What an antibody needs to hold an LprI-like domain from Pantoea

The target is a lysozyme inhibitor LprI-like N-terminal domain-containing protein from Pantoea; the sequence used may be one domain of it. The binder is an antibody Fv, a heavy-chain and a light-chain variable domain. Structures and outcomes alike are computed: each result is a predicted change in binding, not one measured in a laboratory. Residues are numbered sequentially along each chain.

Target sequence: MKKGIIVFLFFGVLQNYANAQDVCGKAVNDGEVFSCFNSAKQAAEKTLNEEYIAAKNRIAAEYSASPADLQSYTSTLTESQRGWLKYRDGQCNLESFMAEKGTVTYDTLKDKCVARVDLERVEQLKAIPYE

Starting antibody, heavy chain then light chain: VH: DVQLQESGPSLVKPSQTLSLTCSVTGDSIGGDYWSWIRKFPGNRLEYMGYVDYDGSTRYNPSLKSRISITRDTSKNQYYLDLNSVTTEDTATYYCANTGRGYWGQGTLVTVSA VL: DIVLTQSPATLSVTPGNSVSLSCRASQSISFAVHWYQQKSHESPRLLIKYESIRQSGIPSRFSGSGSGTDFTLSINSVETEDFGMYFCQQGTEFPPTFGGGTKLEIK

Folding the sequences together gives this model.
């Protein structure tokens, strides 16, 4: 019964994972590829920061009558986000491993990875708070 | 928002080692590569080198026998050691993440007897 | 090392006018030029990456152009906040190298 829902969610995650790569696939040289992924990364960072703030505001509204729960949920989210940032750094270092620092290839691979991982996290943050 | 801040002595005697610290806030240094750059009197900029997320380094060949860049991820700091300084090493020293365009405010180090 | 030569060394301009700053490389650097602004007592600020890619928060009056060995930073309608030093940097080979700078000052 719930197997179909799991497949749909997994397909949705894969679809989001490929979207920035598909949009930038029309670029015809390294400069255009970099420009496209750099723009995608900047947009993803903005969306991530906005959703993190929105998630904190939803927690504040949900737990306004319980200061202890508000503080505990907010601090747990903060620690979760810090752990996620370490994950993003490691993953994007893996995806850029073979590229020389300071080159357009390195910069492009880092931006491509950050854009994708950020948007995956945005979807997780949109579900907060759980209930 | 990422911030970098240099600290260390403003005066170093010739033949001594210049040692500087870069303190980073707003991001972990363990995820990226981090650089030292200096600006001489007369506005000439020189890229000194970087330390990467795994502790590996790359140095400007003009400095490789005298320079060491290290880090401490638990303190979120990275360091510059420049050995055997002369008056020609007088400069403003910057720590930076050049790929992301973040620079410290710079610290003037004077090498004088 | 790749030598970057910036000209002019000093450029005097009345606010509202437009200017172009030149950076010439000793060998081809393709499109791998970056432009920085540095005001007095401030850290360098990255304006343009890879010849023409304006960084987040940089006003649209800044633009970059050129290729190979000859590069230009253009400032449309200079504002009083734009006065200061401008540096180019190459990103094609290690170590990265910088130009000597152009000082933009009020006429």
């Amino acid at each position: 019964m719930k197997k179909g829902i799991i497949v749909f969610l997994f397909f949705g995650v894969l679809q989001n994972y490929a979207n920035a790569q598909d949009v930038c696939g029309k670029a015809v040289n390294d400069g255009e590829v970099f420009s496209c992924f750099n723009s995608a990364k900047q947009a993803a960072e903005k969306t991530l920061n906005e959703e993190y703030i929105a998630a904190k505001n939803r927690i504040a509204a949900e737990y306004s009558a319980s200061p202890a729960d508000l503080q505990s949920y907010t601090s747990t989210l903060t620690e979760s986000q810090r752990g996620w940032l370490k994950y993003r750094d490691g993953q994007c270092n893996l995806e850029s491993f073979m590229a020389e620092k300071g080159t357009v290839t390195y910069d492009t691979l880092k931006d491509k990875c950050v854009a994708r991982v950020d948007l995956e996290r945005v979807e997780q943050l949109k579900a907060i708070p759980y209930e | 928002d990422v911030q970098l801040q240099e600290s260390g002595p403003s005066l170093v005697k010739p033949s001594q080692t210049l040692s500087l610290t870069c303190s980073v806030t707003g991001d972990s240094i363990g995820g990226d590569y981090w650089s030292w750059i200096r600006k001489f009197p007369g506005n000439r900029l020189e890229y000194m080198g970087y330390v990467d997320y795994d502790g590996s380094t790359r140095y400007n060949p003009s400095l490789k026998s005298r320079i060491s860049i290290t880090r401490d991820t638990s303190k979120n700091q990275y360091y510059l050691d420049l050995n055997s300084v002369t008056t020609e090493d007088t400069a403003t020293y910057y720590c930076a993440n050049t790929g992301r365009g973040y620079w410290g405010q710079g610290t003037l180090v004077t090498v004088s007897a | 090392d790749i030598v970057l030569t910036q000209s002019p060394a000093t450029l005097s301009v009345t606010p509202g006018n437009s200017v172009s700053l030149s950076c010439r490389a000793s060998q081809s650097i393709s499109f791998a030029v970056h432009w920085y602004q540095q005001k007095s007592h401030e850290s360098p600020r990255l304006l343009i990456k890879y010849e023409s890619i304006r960084q987040s928060g940089i006003p649209s009056r800044f633009s970059g152009s050129g290729s190979g060995t000859d590069f230009t930073l253009s400032i449309n309608s200079v504002e009083t906040e734009d006065f200061g030093m401008y540096f180019c940097q190459q990103g094609t080979e290690f170590p990265p190298t910088f130009g000597g700078g152009t000082k933009l000052e009020i006429k």

The site on the target combines helical residues, among them Asp30, Phe34, Asn38, Asp89, Asn93, Val104, Tyr106, Asp107 and Lys110, with loop residues Phe97, Glu100, Lys101, Gly102 and Thr103. Charged groups of both signs therefore lie close to greasy and aromatic ones. What does such a mixed surface ask of each antibody position?

1. Heavy-chain Gly31 sits in CDR-H1. What happens if G31L gives this bare position a bulky, greasy side chain?
Prediction: the modelled interface deteriorates, and the starting antibody remains the best design so far. Gly31 makes backbone hydrogen bonds to target Asn93 and Lys110. Leu31 keeps only the one to Asn93 and leans on target Asp89, while light-chain Ile53 loses its contact with target Ser35. A likely reason is that a greasy side chain gains little beside a charged aspartate.

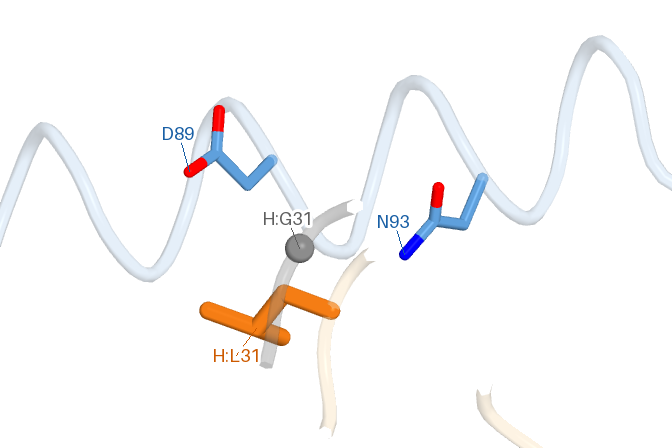
Heavy-chain G31L near target Asp89 and Asn93, with the old side chain in gray, the new one in orange and the target's residues in blue. Each close-up shows one of several predicted models, with close polar atoms joined by dashes; only those that persist from model to model count as bonds in the text.

2. The next variant joins heavy-chain Y53F, in CDR-H2, to light-chain S56L, in CDR-L2. Both replacements remove a hydroxyl group. Does the surface welcome that?
Prediction: the modelled interface improves, and both replacements are carried forward. Tyr53 rests against target Asn93; Phe53 does so too and also reaches target Phe97. Light-chain Ser56 has only a marginal contact with target Gln42, and Leu56 has no lasting one. The new contact between two aromatic residues may contribute, but this variant alone cannot divide the credit.

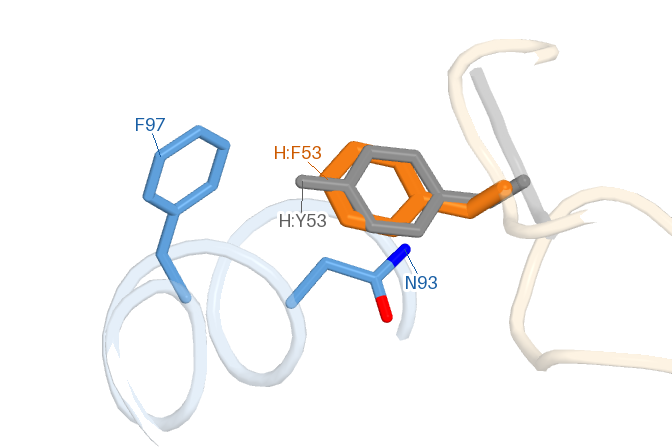
Heavy-chain Y53F beside target Asn93 and Phe97.

3. Heavy-chain Tyr33 lies in CDR-H1 and light-chain Gly91 in CDR-L3. Can Y33Q + G91T, which puts a polar amide in place of an aromatic ring and a small branched side chain in place of glycine, be accommodated?
Prediction: the modelled interface deteriorates severely, so neither replacement is kept. Tyr33 lies against target Lys101 and Tyr106, and its side chain hydrogen-bonds to the backbone of Gly102. Gly91 only grazes Gly102 and Thr103. With both changed, the model no longer settles on a trustworthy arrangement, so no new contacts can be read. Losing the aromatic ring is a plausible cause, though the pair leaves that open.

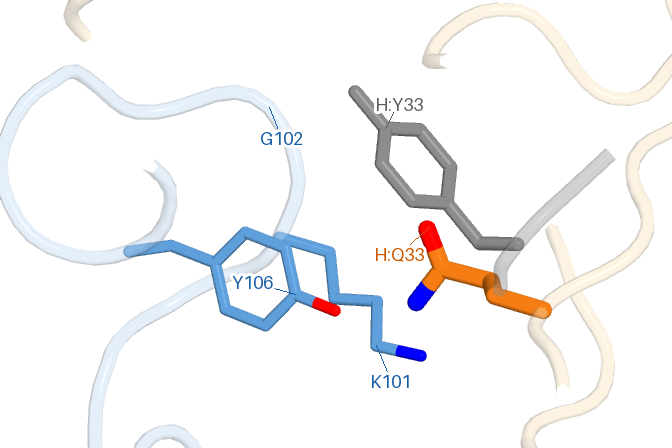
Heavy-chain Y33Q near target Lys101, Gly102 and Tyr106.

4. What if heavy-chain Tyr33 changes alone, by Y33E, bringing a negative charge towards a site that contains lysines?
Prediction: the modelled interface again deteriorates severely, and Tyr33 stays. This time one replacement is enough. The tyrosine's contacts with target Lys101 and Tyr106, and its hydrogen bond to the Gly102 backbone, give way to a placement too uncertain to interpret. The inference is that a charge attractive to lysine does not make up for the missing aromatic surface.

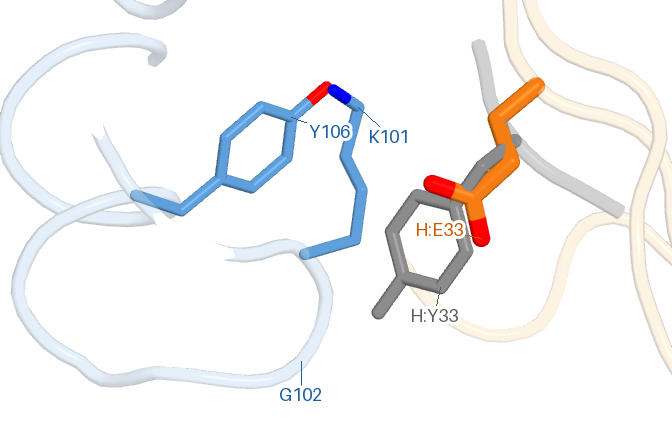
Heavy-chain Y33E near target Lys101, Gly102 and Tyr106.

5. Light-chain Leu56, in CDR-L2, arrived together with heavy-chain Phe53. Does it matter if L56S restores the original serine?
Prediction: the modelled interface holds level, and Leu56 is retained. Neither leucine nor serine has a lasting target contact here, which fits the flat result. Heavy-chain Gly31 gains a backbone hydrogen bond to target Asn93, without visible benefit. Since serine does about as well, the earlier gain probably owes more to heavy-chain Y53F than to light-chain S56L.

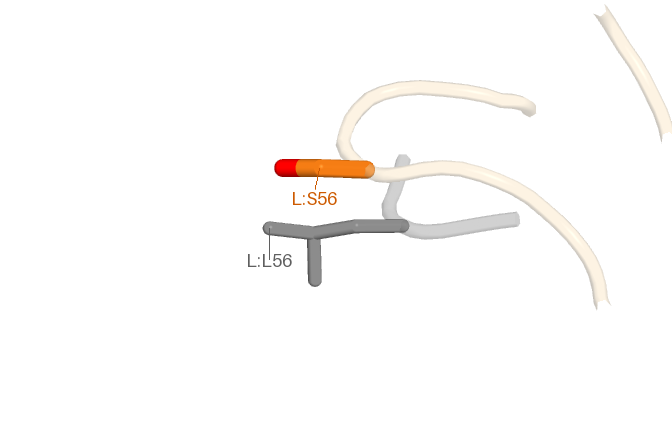
Light-chain L56S, with no target residue close enough to be drawn.

6. Leucine is greasy but not aromatic. Can it stand in for two rings at once, in the heavy-chain variant Y33L + F53L?
Prediction: the modelled interface deteriorates severely, and both aromatic residues stay. Tyr33 has been touching target Lys101 and Tyr106 and bonding to the Gly102 backbone, while Phe53 covers Asn93 and Phe97. The model finds no dependable placement for the leucines. Greasiness without a ring seems insufficient, although the separate cost of each replacement is unknown.

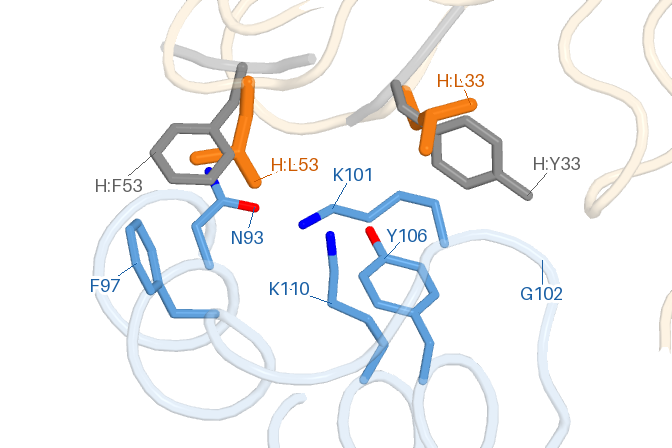
Heavy-chain Y33L and F53L, laid onto the earlier design's pose, near target Asn93, Phe97, Lys101, Gly102, Tyr106 and Lys110.

7. Heavy-chain Gly30 is next to Gly31 in CDR-H1. Does G30R, a long, positively charged side chain, find something to hold?
Prediction: the modelled interface is essentially unchanged, and Gly30 is kept. Glycine and arginine alike make only a slight contact with target Asn93. Gly31 gains a backbone hydrogen bond to that same asparagine, but the outcome does not shift. The arginine probably adds little because its charge finds no firm partner in the model.

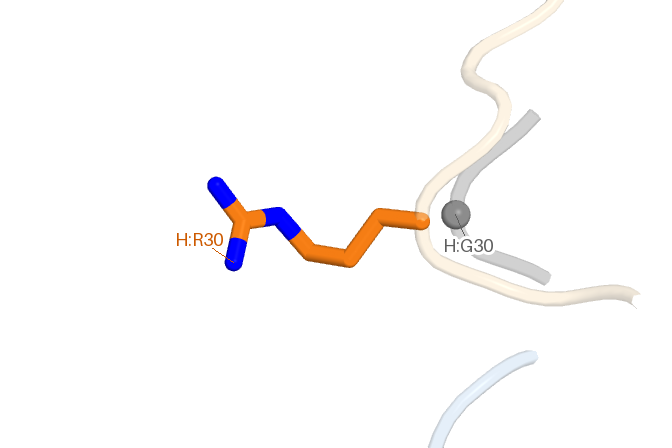
Heavy-chain G30R, with no target residue close enough to be drawn.

8. Heavy-chain Arg58 lies in CDR-H2. Could R58Y, an aromatic ring for a positive charge, serve equally well?
Prediction: the modelled interface deteriorates severely, and Arg58 stays. Arginine forms a salt bridge with target Glu100, whereas Tyr58 has no lasting target contact. Elsewhere the picture is mixed: heavy-chain Tyr50 gains a side-chain hydrogen bond to the Lys101 backbone, while Tyr33 loses its bond to the Gly102 backbone. The simplest inference is that Glu100 needs a positive partner, which tyrosine cannot be.

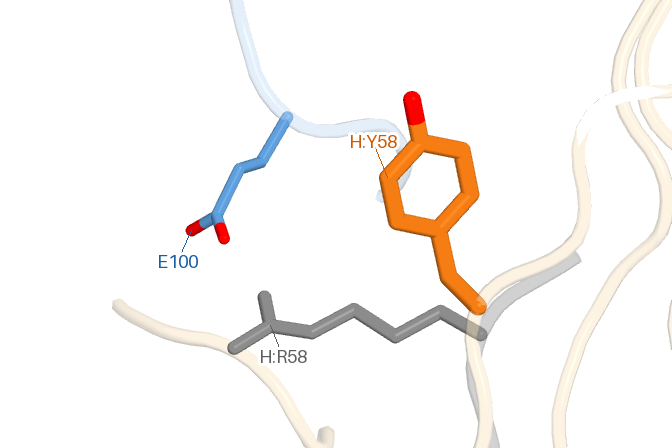
Heavy-chain R58Y beside target Glu100.

9. Light-chain Ile53 is in CDR-L2. What follows from I53T, which makes the side chain smaller and more polar?
Prediction: the modelled interface improves, and Thr53 joins heavy-chain Phe53 and light-chain Leu56 in the best design so far. Both isoleucine and threonine rest against target Phe34 and Ser35, so the direct contacts hardly explain the gain. Heavy-chain Gly30 gains a backbone hydrogen bond to Asn93, and light-chain Tyr50 a side-chain bond to the Gly102 backbone. Threonine's polarity may suit the neighbouring serine better.

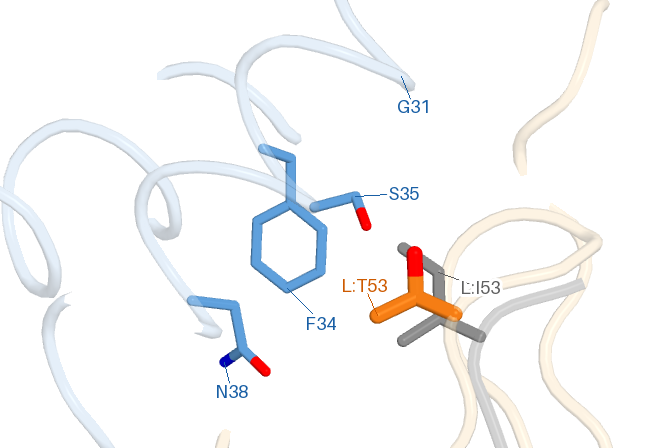
Light-chain I53T near target Gly31, Phe34, Ser35 and Asn38.

10. Suppose the rings remain but change in kind, through heavy-chain Y33W + F53Y. Is any aromatic residue good enough?
Prediction: the modelled interface stays about level, and neither replacement is adopted. Trp33 still covers target Lys101 and Tyr106 and adds Gly102, but loses tyrosine's hydrogen bond to the Gly102 backbone. Tyr53 keeps Asn93 and loses Phe97. Heavy-chain Asp32 exchanges a hydrogen bond to Tyr106 for a salt bridge with Lys110. Retained aromaticity fits the result, but one replacement could be masking the other.

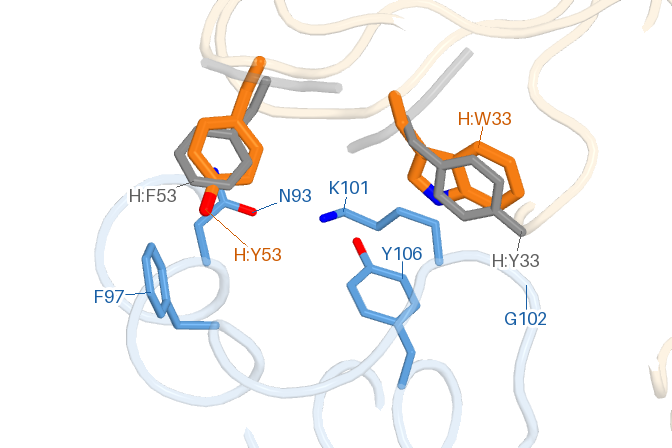
Heavy-chain Y33W and F53Y near target Asn93, Phe97, Lys101, Gly102 and Tyr106.

11. Does leucine do any better at heavy-chain position 58, when R58L is joined to the small light-chain trim T53S?
Prediction: the modelled interface deteriorates severely, and Arg58 and Thr53 both stay. Leu58 has no lasting target contact, and the salt bridge with Glu100 is gone. Ser53 still touches Phe34 but not Ser35. The missing positive charge is the likelier main cause, since R58Y alone fares as badly, but the share due to T53S remains unmeasured.

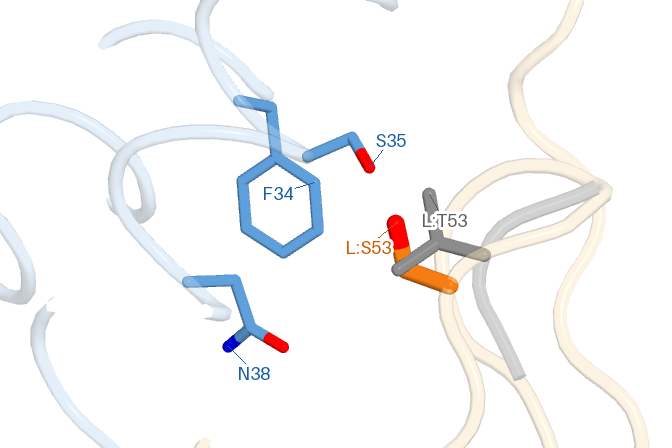
Light-chain T53S near target Phe34, Ser35 and Asn38.

12. The heavy-chain variant S28T + Y50L makes a mild change in CDR-H1 and removes a ring from CDR-H2. Which way does the balance tip?
Prediction: the modelled interface deteriorates, and neither replacement is kept. Thr28 gains a hydrogen bond to target Asp89, where Ser28 has only a faint contact. Leu50, however, loses tyrosine's contact with Lys101, and Tyr33 loses its bond to the Gly102 backbone. Losing an aromatic surface beside lysine may outweigh the new bond, though the two effects are not separated.

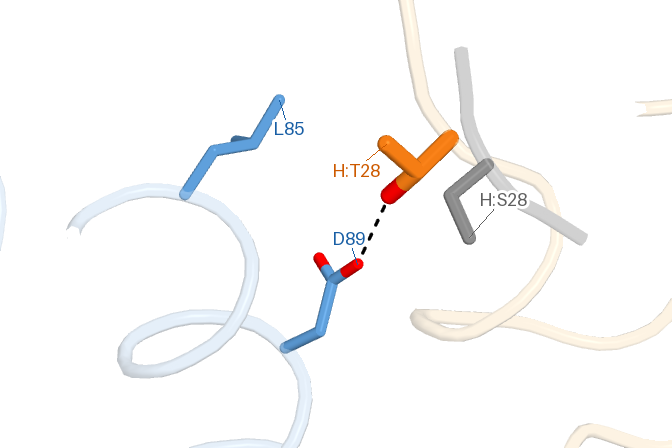
Heavy-chain S28T near target Leu85 and Asp89.

13. The surroundings have changed since heavy-chain G31L is first tried. Is leucine now acceptable in CDR-H1?
Prediction: the modelled interface deteriorates once more, and Gly31 stays. Its backbone hydrogen bond to target Lys110 disappears; Leu31 bonds through its backbone to Asn93 and leans on Lys86 and Asp89. Tyr33 also loses its bond to the Gly102 backbone. As before, a greasy side chain among charged residues looks like a poor match.

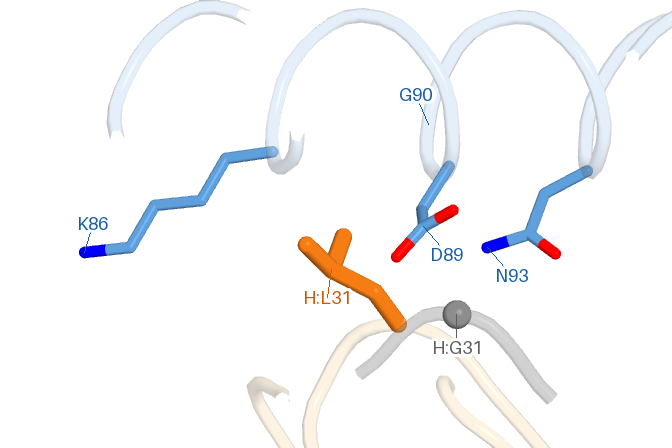
Heavy-chain G31L near target Lys86, Asp89, Gly90 and Asn93.

14. Two light-chain residues change together: F31Y adds a hydroxyl in CDR-L1, and Y50I removes a ring in CDR-L2. Can the light chain absorb both?
Prediction: the modelled interface deteriorates, and Phe31 and Tyr50 stay. Phe31 touches target Asp30, Gly31 and Val104; Tyr31 touches Asn29 and Gly31 instead. Ile50 still meets Phe34 and Val104, but loses tyrosine's hydrogen bonds to Asp107 and to the backbone of Gly102, Thr103 and Val104. Isoleucine's side chain cannot form such bonds, a likely part of the cost.

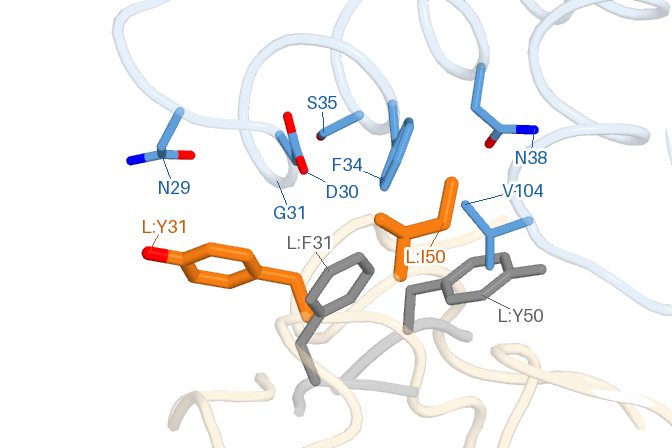
Light-chain F31Y and Y50I near target Asn29, Asp30, Gly31, Phe34, Ser35, Asn38 and Val104.

The best design overall is the one carrying heavy-chain Y53F with light-chain S56L and I53T. Its predicted binding is far better than that of the starting antibody.

Final antibody, heavy chain then light chain: VH: DVQLQESGPSLVKPSQTLSLTCSVTGDSIGGDYWSWIRKFPGNRLEYMGYVDFDGSTRYNPSLKSRISITRDTSKNQYYLDLNSVTTEDTATYYCANTGRGYWGQGTLVTVSA VL: DIVLTQSPATLSVTPGNSVSLSCRASQSISFAVHWYQQKSHESPRLLIKYESTRQLGIPSRFSGSGSGTDFTLSINSVETEDFGMYFCQQGTEFPPTFGGGTKLEIK

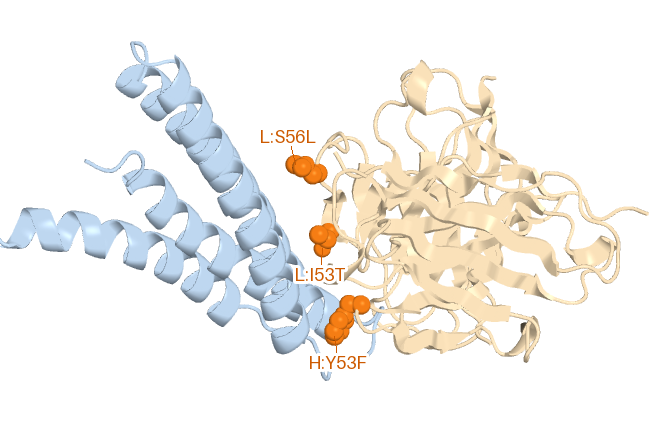
The whole final complex, with the target in pale blue, the binder in pale orange and the side chains that differ from the start as orange spheres.

What, then, does this target want from a binder? The predictions favor an aromatic residue at heavy-chain position 33, against Lys101 and Tyr106: glutamate alone is very costly, and tryptophan is tolerated in a paired variant. They favor arginine at heavy-chain position 58, facing Glu100, and glycine at position 31, where leucine fails twice. Phenylalanine looks good at heavy-chain position 53, near Asn93 and Phe97, though tyrosine may come close. Threonine is preferred to isoleucine at light-chain position 53.

Keeping tyrosine at heavy-chain position 50, and phenylalanine and tyrosine at light-chain positions 31 and 50, is sensible but less certain, because those replacements are tested only in pairs. Heavy-chain position 30 and light-chain position 56 appear permissive. Above all, the predictions advise against removing the positive charge opposite Glu100, giving up the ring at heavy-chain position 33, or placing a greasy side chain beside Asp89.